# Reading the interface between a minibinder and a PH domain-containing protein

The starting design was an 88-residue minibinder that laid its first helix and part of its sheet against the target, a PH domain-containing protein from an uncultured Methanobacterium species. All structures and effects on binding described here were computed, not measured.

Target sequence: MEKENLNKTDEIRKKEIANGIFRAYNVNNRLKNSTLTFQENSLLAVTDAHVLSKKREENNIPYSSIRSFKVHEQGLGKVVEIKTAAKNYKFHLFNTKAFVEFLNKKIK

Starting design: QIPTFYIYAKTPEEFLMMGFDLLDFLKNSKNPKFKDKKLKARYDKKTLEFEVYDDDGKVLAKAEEVSEDGEYYEDENGNAVLFKIELL

Predicted starting complex, target first:
């Protein structure tokens, strides 16, 4: 019942991570949740427009546009900064190890 | 005091997924409170809390779902936040 629902949710989550789908947060100001999806040629970031908004904003980050990335220690969790020619992106994640592994595979 | 993570999620399933992300993070933590512990998780539908506990049943951390009606916690600069991290 409740245990079975938790197991199904955790299984779906693990499959998503294995397929390059991650969740990110903004921790220190207004909370903005993001879904980060590794696509064939780009990282798609779908971010809440506002903490209470049902609207979302999409940022398509071509791997070819990424000049560098850096992982910063930030309290509980980590911030991944992705630098491009146009702008810099920051994402707070719990699953930074797996995220960075995917990113390295795509920008090499 | 039990560290509490206040998570805004649009659905119960999204909340649980974020809670399991936290569990995995804590399982790999170097913090002595979590390191080398067999961490488990449970969700209490009555309290809307995701609890992380050890083999002795002691709750070591939890995540709470923030109300859709906009309960906010303020940061040190007075900005409204829905996600609060309390250090151990």
């Amino acid at each position: 019942m409740e245990k079975e629902n938790l197991n199904k949710t955790d299984e779906i989550r693990k499959k998503e991570i294995a397929n390059g789908i991650f969740r990110a947060y903004n921790v220190n100001n207004r909370l903005k949740n993001s879904t980060l999806t590794f696509q064939e040629n780009s990282l798609l970031a779908v971010t809440d427009a506002h903490v209470l908004s049902k609207k979302r904003e999409e940022n398509n980050i071509p791997y070819s546009s990424i000049r560098s990335f850096k992982v910063h220690e930030q309290g509980l969790g980590k911030v991944v900064e992705i630098k491009t020619a146009a702008k810099n992106y920051k994402f707070h994640l719990f699953n930074t190890k797996a995220f960075v592994e995917f990113l390295n595979k795509k920008i090499k | 005091q039990i560290p509490t993570f206040y998570i805004y999620a649009k659905t119960p399933e999204e909340f649980l997924m974020m809670g399991f992300d936290l569990l995995d993070f804590l399982k790999n933590s170097k913090n002595p409170k979590f390191k080398d512990k067999k961490l488990k998780a449970r969700y209490d539908k009555k309290t809307l809390e995701f609890e992380v506990y050890d083999d002795d049943g002691k709750v070591l951390a939890k995540a709470e779902e923030v109300s859709e009606d906009g309960e906010y916690y303020e940061d040190e600069n007075g900005n409204a936040v829905l996600f609060k991290i309390e250090l151990l």

Along the binder's helix, L16, M17 and F20 rested on the target helix carrying L6, T9 and R13, while binder D21 and D24 formed salt bridges with that arginine. Binder F5, L22, F25 and I85 covered a hydrophobic patch around target L76 and F94. Elsewhere, binder Y8 made a backbone hydrogen bond to target N33, and binder K10 paired with target D48.

Each design below was made from the best one so far, called the template, and compared with it.

## The hydrophobic patch and the helix face

The first design combined F5Y in strand 1 with N79E in strand 6, and it outperformed the start in silico by a wide margin. Where phenylalanine had touched target L76, tyrosine reached F94 as well. Binder N79 had lacked a stable partner, but the longer glutamate hydrogen-bonded to target Q74. Either edit, or the accompanying shift in pose, could have helped. Both were carried forward.

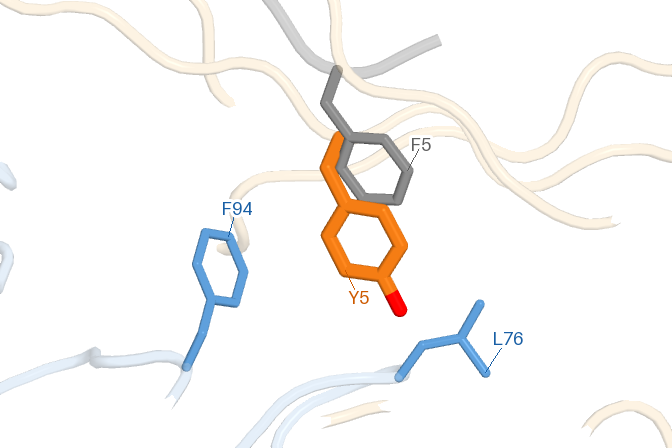
F5Y beside target L76 and F94, with the old side chain in gray, the new one in orange and target residues in blue. Only one of the repeated predictions is pictured each time, with dashes for its possible hydrogen bonds; the description keeps to bonds found in a majority of the models.

F20E and D24E, both in the helix, greatly underperformed the template in silico. Binder F20 had lain across target L6, D10 and R13, and D24 had paired with R13. Afterwards the binder could not be placed with confidence. Putting a charge where a ring had been packed was probably costly, though lengthening the acid at position 24 may also have hurt.

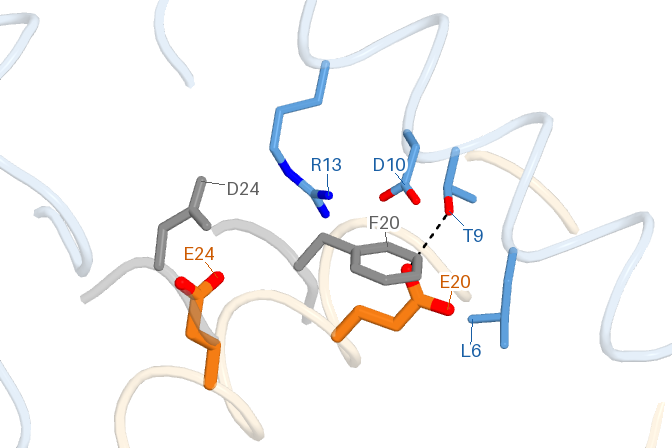
F20E and D24E with target L6, T9, D10 and R13.

## The rim and strand 6

Pairing N28Y in the helix with D69T in a loop gave a design that underperformed heavily in silico. The original residues had only grazed target K97 and H50, respectively, and their replacements found no lasting partners. The binder shifted and its L22 left target F94, but the local contacts did little to explain so large a drop.

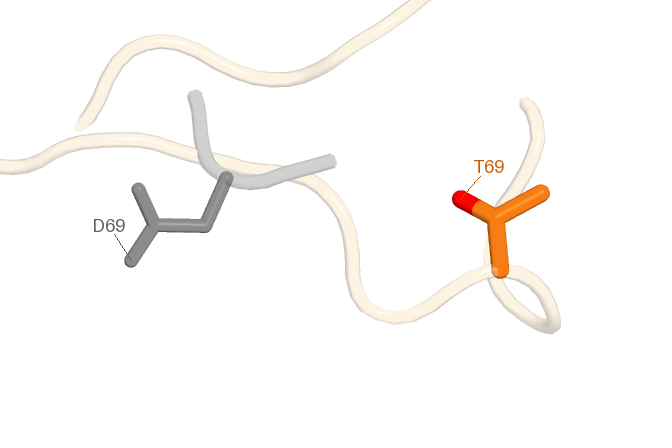
D69T, with the old binder laid onto the new pose and no target residue near enough to draw.

With L82S and F83L in strand 6, the design ran about level with the template in silico. Binder L82 had touched target Y25 and H92, whereas serine met target L31. Position 83 had no steady contact either way. A large hydrophobic residue at 82 therefore seemed dispensable, but neither edit was kept.

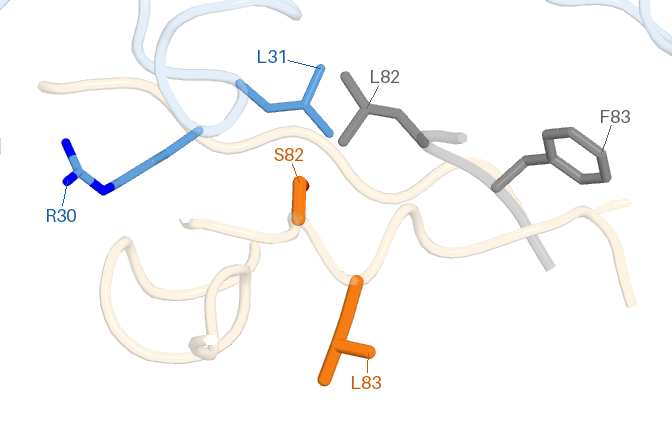
L82S and F83L near target R30 and L31, with the old binder laid onto the new pose.

The loop edit N31Q, made together with F83Y, underperformed in silico. Neither binder position engaged the target before or after. The pose moved, however, and binder L22 traded target F94 for L76, suggesting an indirect effect through the binder's own packing.

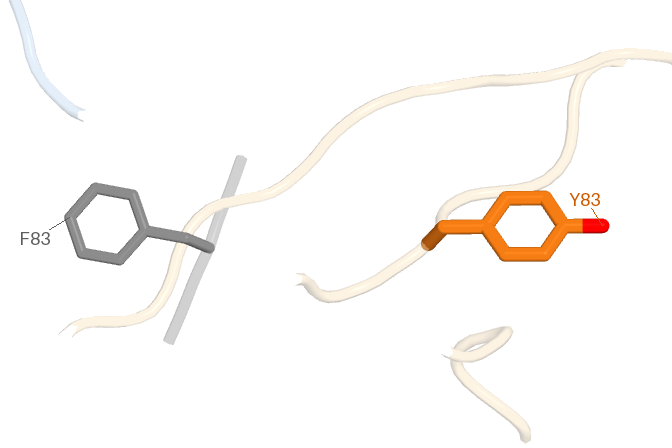
F83Y, with the old binder overlaid on the new pose and no target residue within drawing range.

Next came Y43F in strand 2 and F83I, which underperformed the template in silico. Binder Y43 had leaned on target L6, while phenylalanine met M1 in a shifted pose. Position 83 again stayed out of the interface, so the cost could have come from the missing hydroxyl or from a change within the binder's fold.

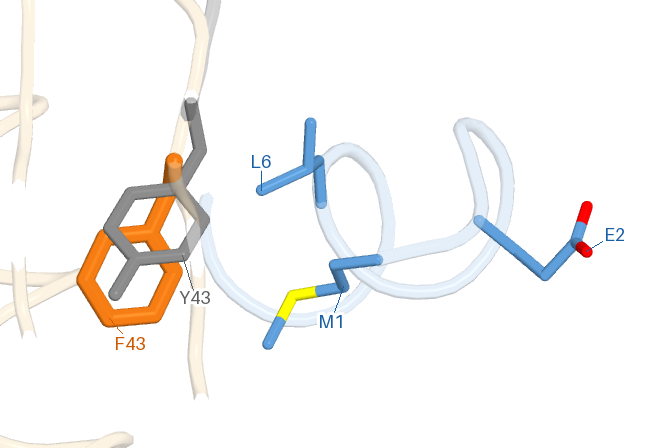
Y43F with target M1, E2 and L6.

## Strand 1 and the neighbouring helix

A design carrying Y8F in strand 1 and F25L in the helix underperformed sharply in silico. Binder Y8 had nestled against target Y25, L31 and N33 and hydrogen-bonded to the L31 backbone. Binder F25 had covered target L76, G77, K78 and F94. No reliable pose remained, plausibly because a hydroxyl and a broad aromatic surface were removed at once.

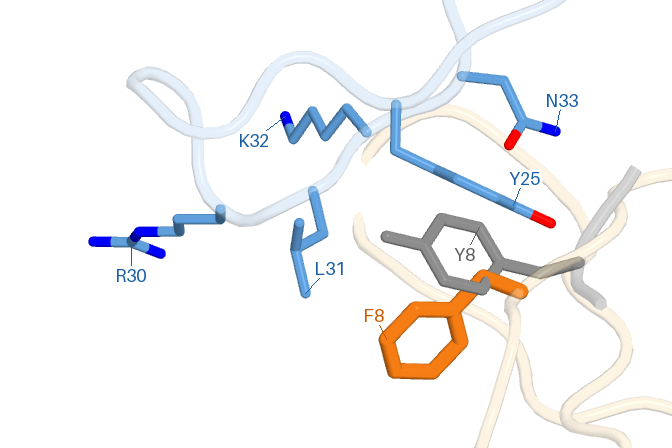
Y8F among target Y25, R30, L31, K32 and N33.

I7Y in strand 1 and K10R in the following loop together outperformed the template in silico. Arginine preserved lysine's salt bridge to target D48. Binder I7 had contacted target F94, but tyrosine merely brushed V27. The benefit may have come from the shifted pose, which added hydrogen bonds from the binder's Y6 backbone to target N28 and from binder Y8 to the target's N33 backbone. Binder Y5 lost target F94, so that contact appeared dispensable. Both edits joined the template.

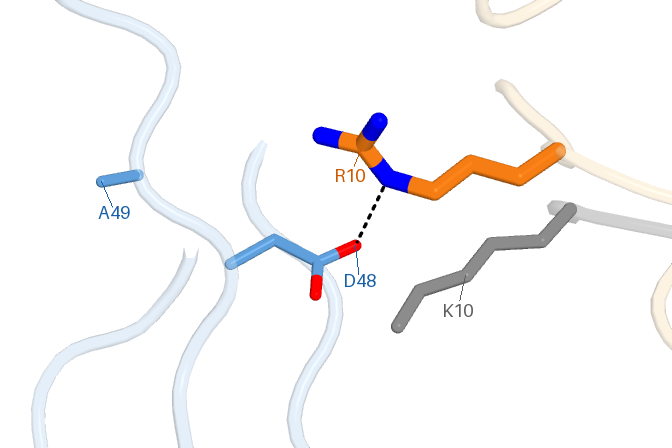
K10R beside target D48 and A49.

The helix edits M17L and F25Y outperformed that new template in silico. Leucine retained methionine's contacts with target T9, R13 and R23 while giving up I12. Binder Y25 kept an aromatic ring against target L76, G77 and F94 and added a backbone hydrogen bond to N95. Binder Y7 also reached target L76, and binder I85 reached F94. Fuller coverage of the hydrophobic patch may explain the gain, and the edits were carried forward as a pair.

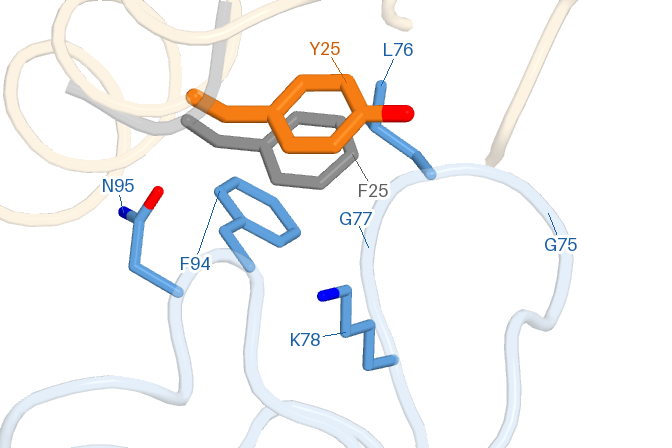
F25Y with target G75, L76, G77, K78, F94 and N95.

## The salt bridges and their surroundings

Y5L and D24Q produced a design that underperformed by a large margin in silico. Binder Y5 had rested on target G75 and L76, but leucine scarcely reached L76 and H92. Neutral glutamine gave up D24's salt bridge to target R13. Packing and charge pairing thus suffered together, and either could have driven the result.

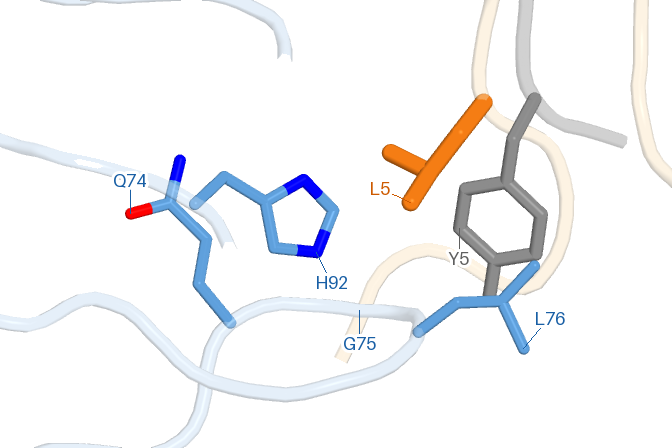
Y5L near target Q74, G75, L76 and H92.

When the helix received M18L and D24M, the design greatly underperformed in silico. Leucine still touched target Y25 and F94, as M18 had. Methionine at 24 exchanged the bridge to target R13 for contact with target I17, and in the shifted pose binder Y8 lost contacts with target K32 and N33. The missing charge was a likely contributor, although it was never tested alone.

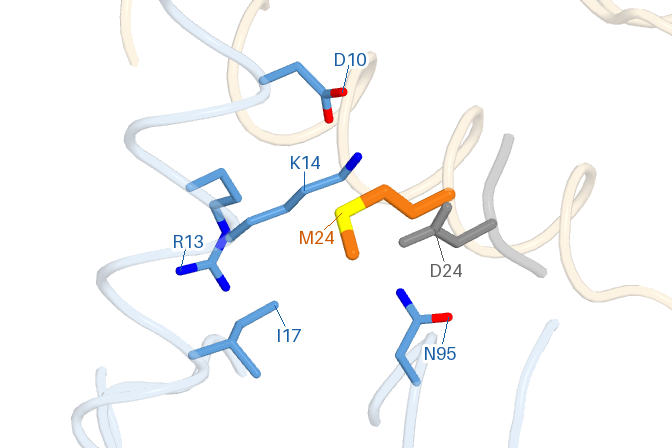
D24M with target D10, R13, K14, I17 and N95.

R10M in the loop, combined with L82F in strand 6, underperformed in silico. In the template, binder R10 paired with target D48 and hydrogen-bonded to the backbones of H50, V51 and S53. Methionine, lacking arginine's charge and hydrogen-bond donors, only skimmed target Y25 and N33. Position 82 had no stable contact in either design, making the lost arginine the more natural suspect.

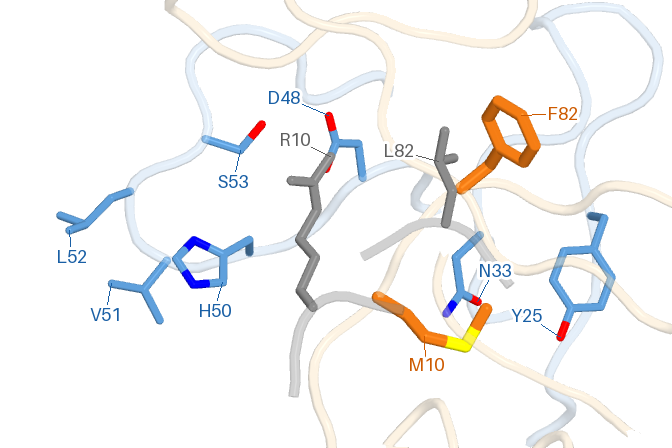
R10M and L82F with target Y25, N33, D48 and H50 through S53.

The design with D44N in strand 2 and I85Y in strand 6 underperformed severely in silico. Position 44 stayed clear of the target. Binder I85 had fitted against target L76 and F94, whereas tyrosine hardly met L76, and binder Y7 and L22 lost contacts on the same patch. The bulkier ring with its polar tip may have fitted poorly among these hydrophobic neighbours.

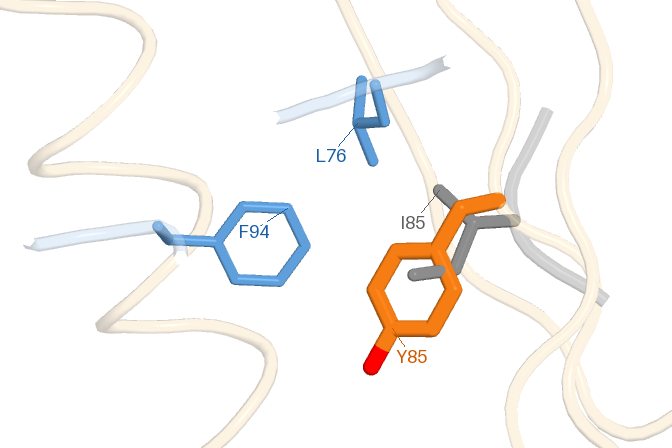
I85Y beside target L76 and F94.

## Along the target's N-terminal helix

Together, D24F and Y43L underperformed the template by a wide margin in silico. Binder D24 had bridged to target R13 and Y43 had touched target L6, but the edited binder had no dependable placement. Every design that replaced D24 fared much worse, even the one with glutamate. Both length and charge may matter there, though a second edit was always present.

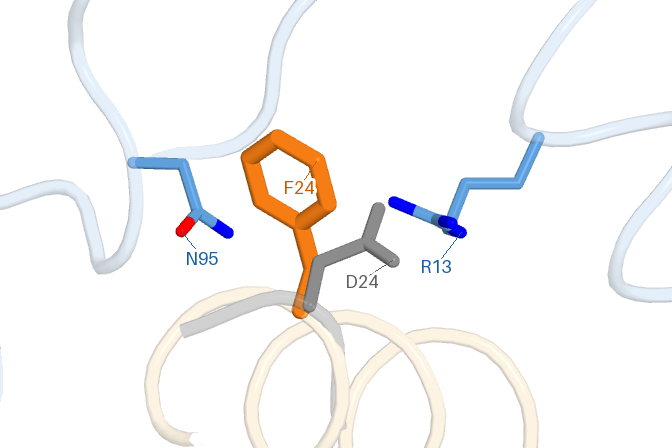
D24F near target R13 and N95, with the variant laid onto the earlier design's pose.

F20D in the helix and K46M in a loop strongly underperformed in silico. The ring of binder F20 had spanned target L6, T9, D10 and R13. Aspartate hydrogen-bonded to T9 and the D10 backbone, but also brought its negative charge close to that of D10, and the pose shifted. Position 46 remained unengaged. The new hydrogen bonds apparently could not offset repulsion and lost packing.

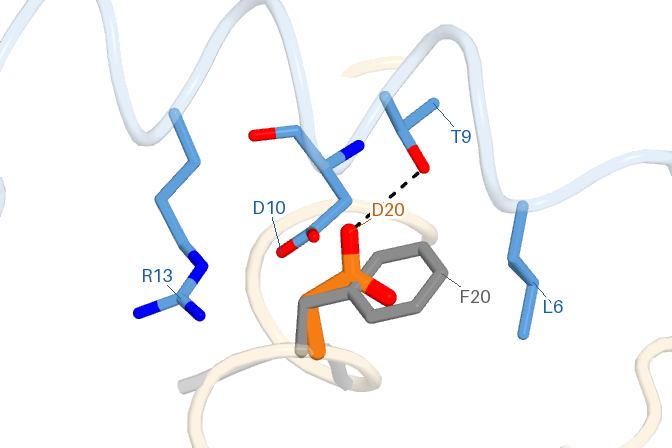
F20D against target L6, T9, D10 and R13.

## Around target R23, Y25 and N33

With A9L in strand 1 and E14D in the helix, the design underperformed in silico. Both original residues had lightly touched target N33. Leucine found no steady partner, and aspartate just reached target R23. The binder moved, and its Y8 lost contact with target K32 and a hydrogen bond to the N33 backbone, so the cost may have arisen among the neighbours.

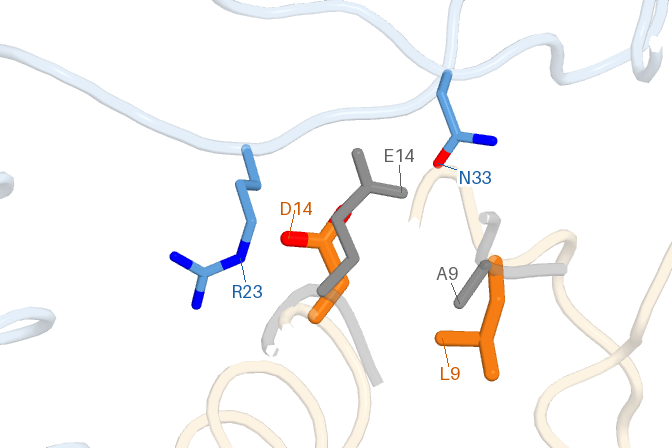
E14D and A9L with target R23 and N33.

M18Q in the helix and G78S in strand 6 yielded a design that underperformed in silico. Binder M18 had touched target Y25 and F94, but glutamine kept only Y25. Position 78 went from grazing target K54 to resting on L52. Binder L22 also lost target F94, suggesting that a polar amide suited this hydrophobic cluster poorly.

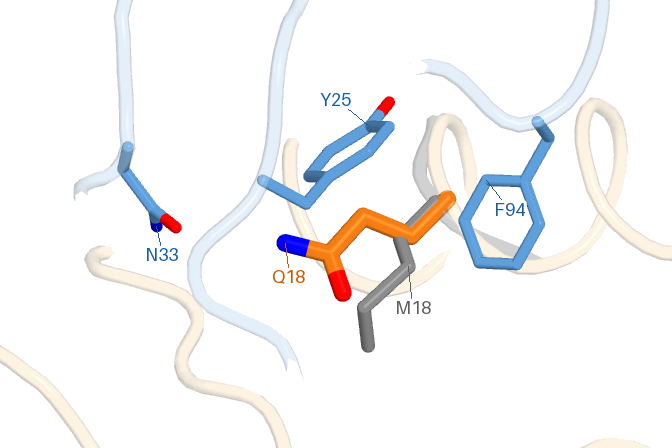
M18Q among target Y25, N33 and F94.

Combined with A80S in strand 6, E14D underperformed the template by a large margin in silico. Faint contacts gave way to a salt bridge from binder D14 to target R23 and a hydrogen bond from binder S80 to the target's V51 backbone. Meanwhile, binder Y7 lost target L76 and binder Y8 lost contacts with target N33. Those losses may have outweighed the new polar pairs, which also had to pay for shedding water.

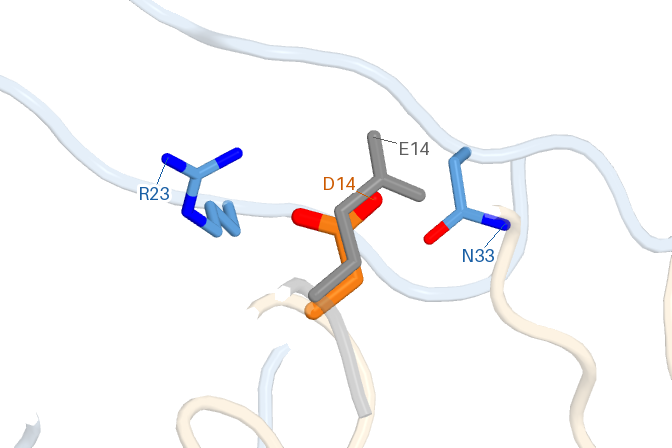
E14D beside target R23 and N33.

## The interface as a whole

The best design carried F5Y, I7Y, K10R, M17L, F25Y and N79E. It far outperformed the start in silico, with a confidently predicted interface.

Final design: QIPTYYYYARTPEEFLLMGFDLLDYLKNSKNPKFKDKKLKARYDKKTLEFEVYDDDGKVLAKAEEVSEDGEYYEDENGEAVLFKIELL

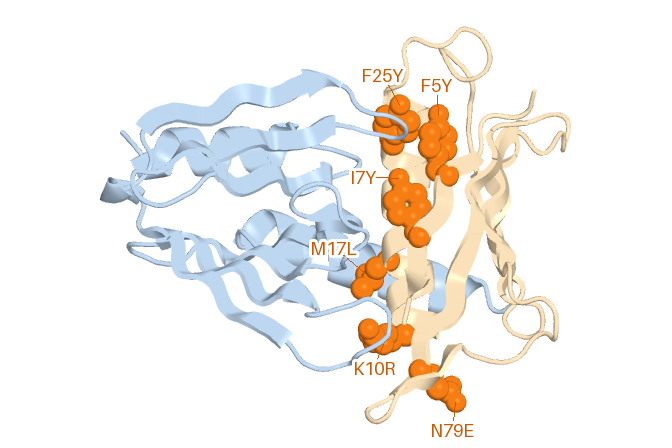
The whole final complex, with the target in pale blue, the binder in pale orange and side chains that differ from the start as orange spheres.

The predictions favored broad coverage of the patch around target L76 and F94, using tyrosines at binder positions 5, 7 and 25 alongside hydrophobic M18, L22 and I85. Against the target's helix, they favored leucine at binder position 17, an aromatic ring at 20, tyrosine at 43, and aspartates at 21 and 24 to meet target R13. Near target N33 and D48, they favored side chains able to donate hydrogen bonds, namely binder Y8 and the positively charged R10.

Because edits came in pairs, these individual preferences remain inferences. The predictions argued against an acid at binder position 20, any tested replacement of D24, leucine in place of the rings at 5 and 25, a neutral residue at 10, and tyrosine at 85. They generally favored keeping the aromatic packing and the bridges to target R13 and D48 intact over trading them for new contacts at the rim.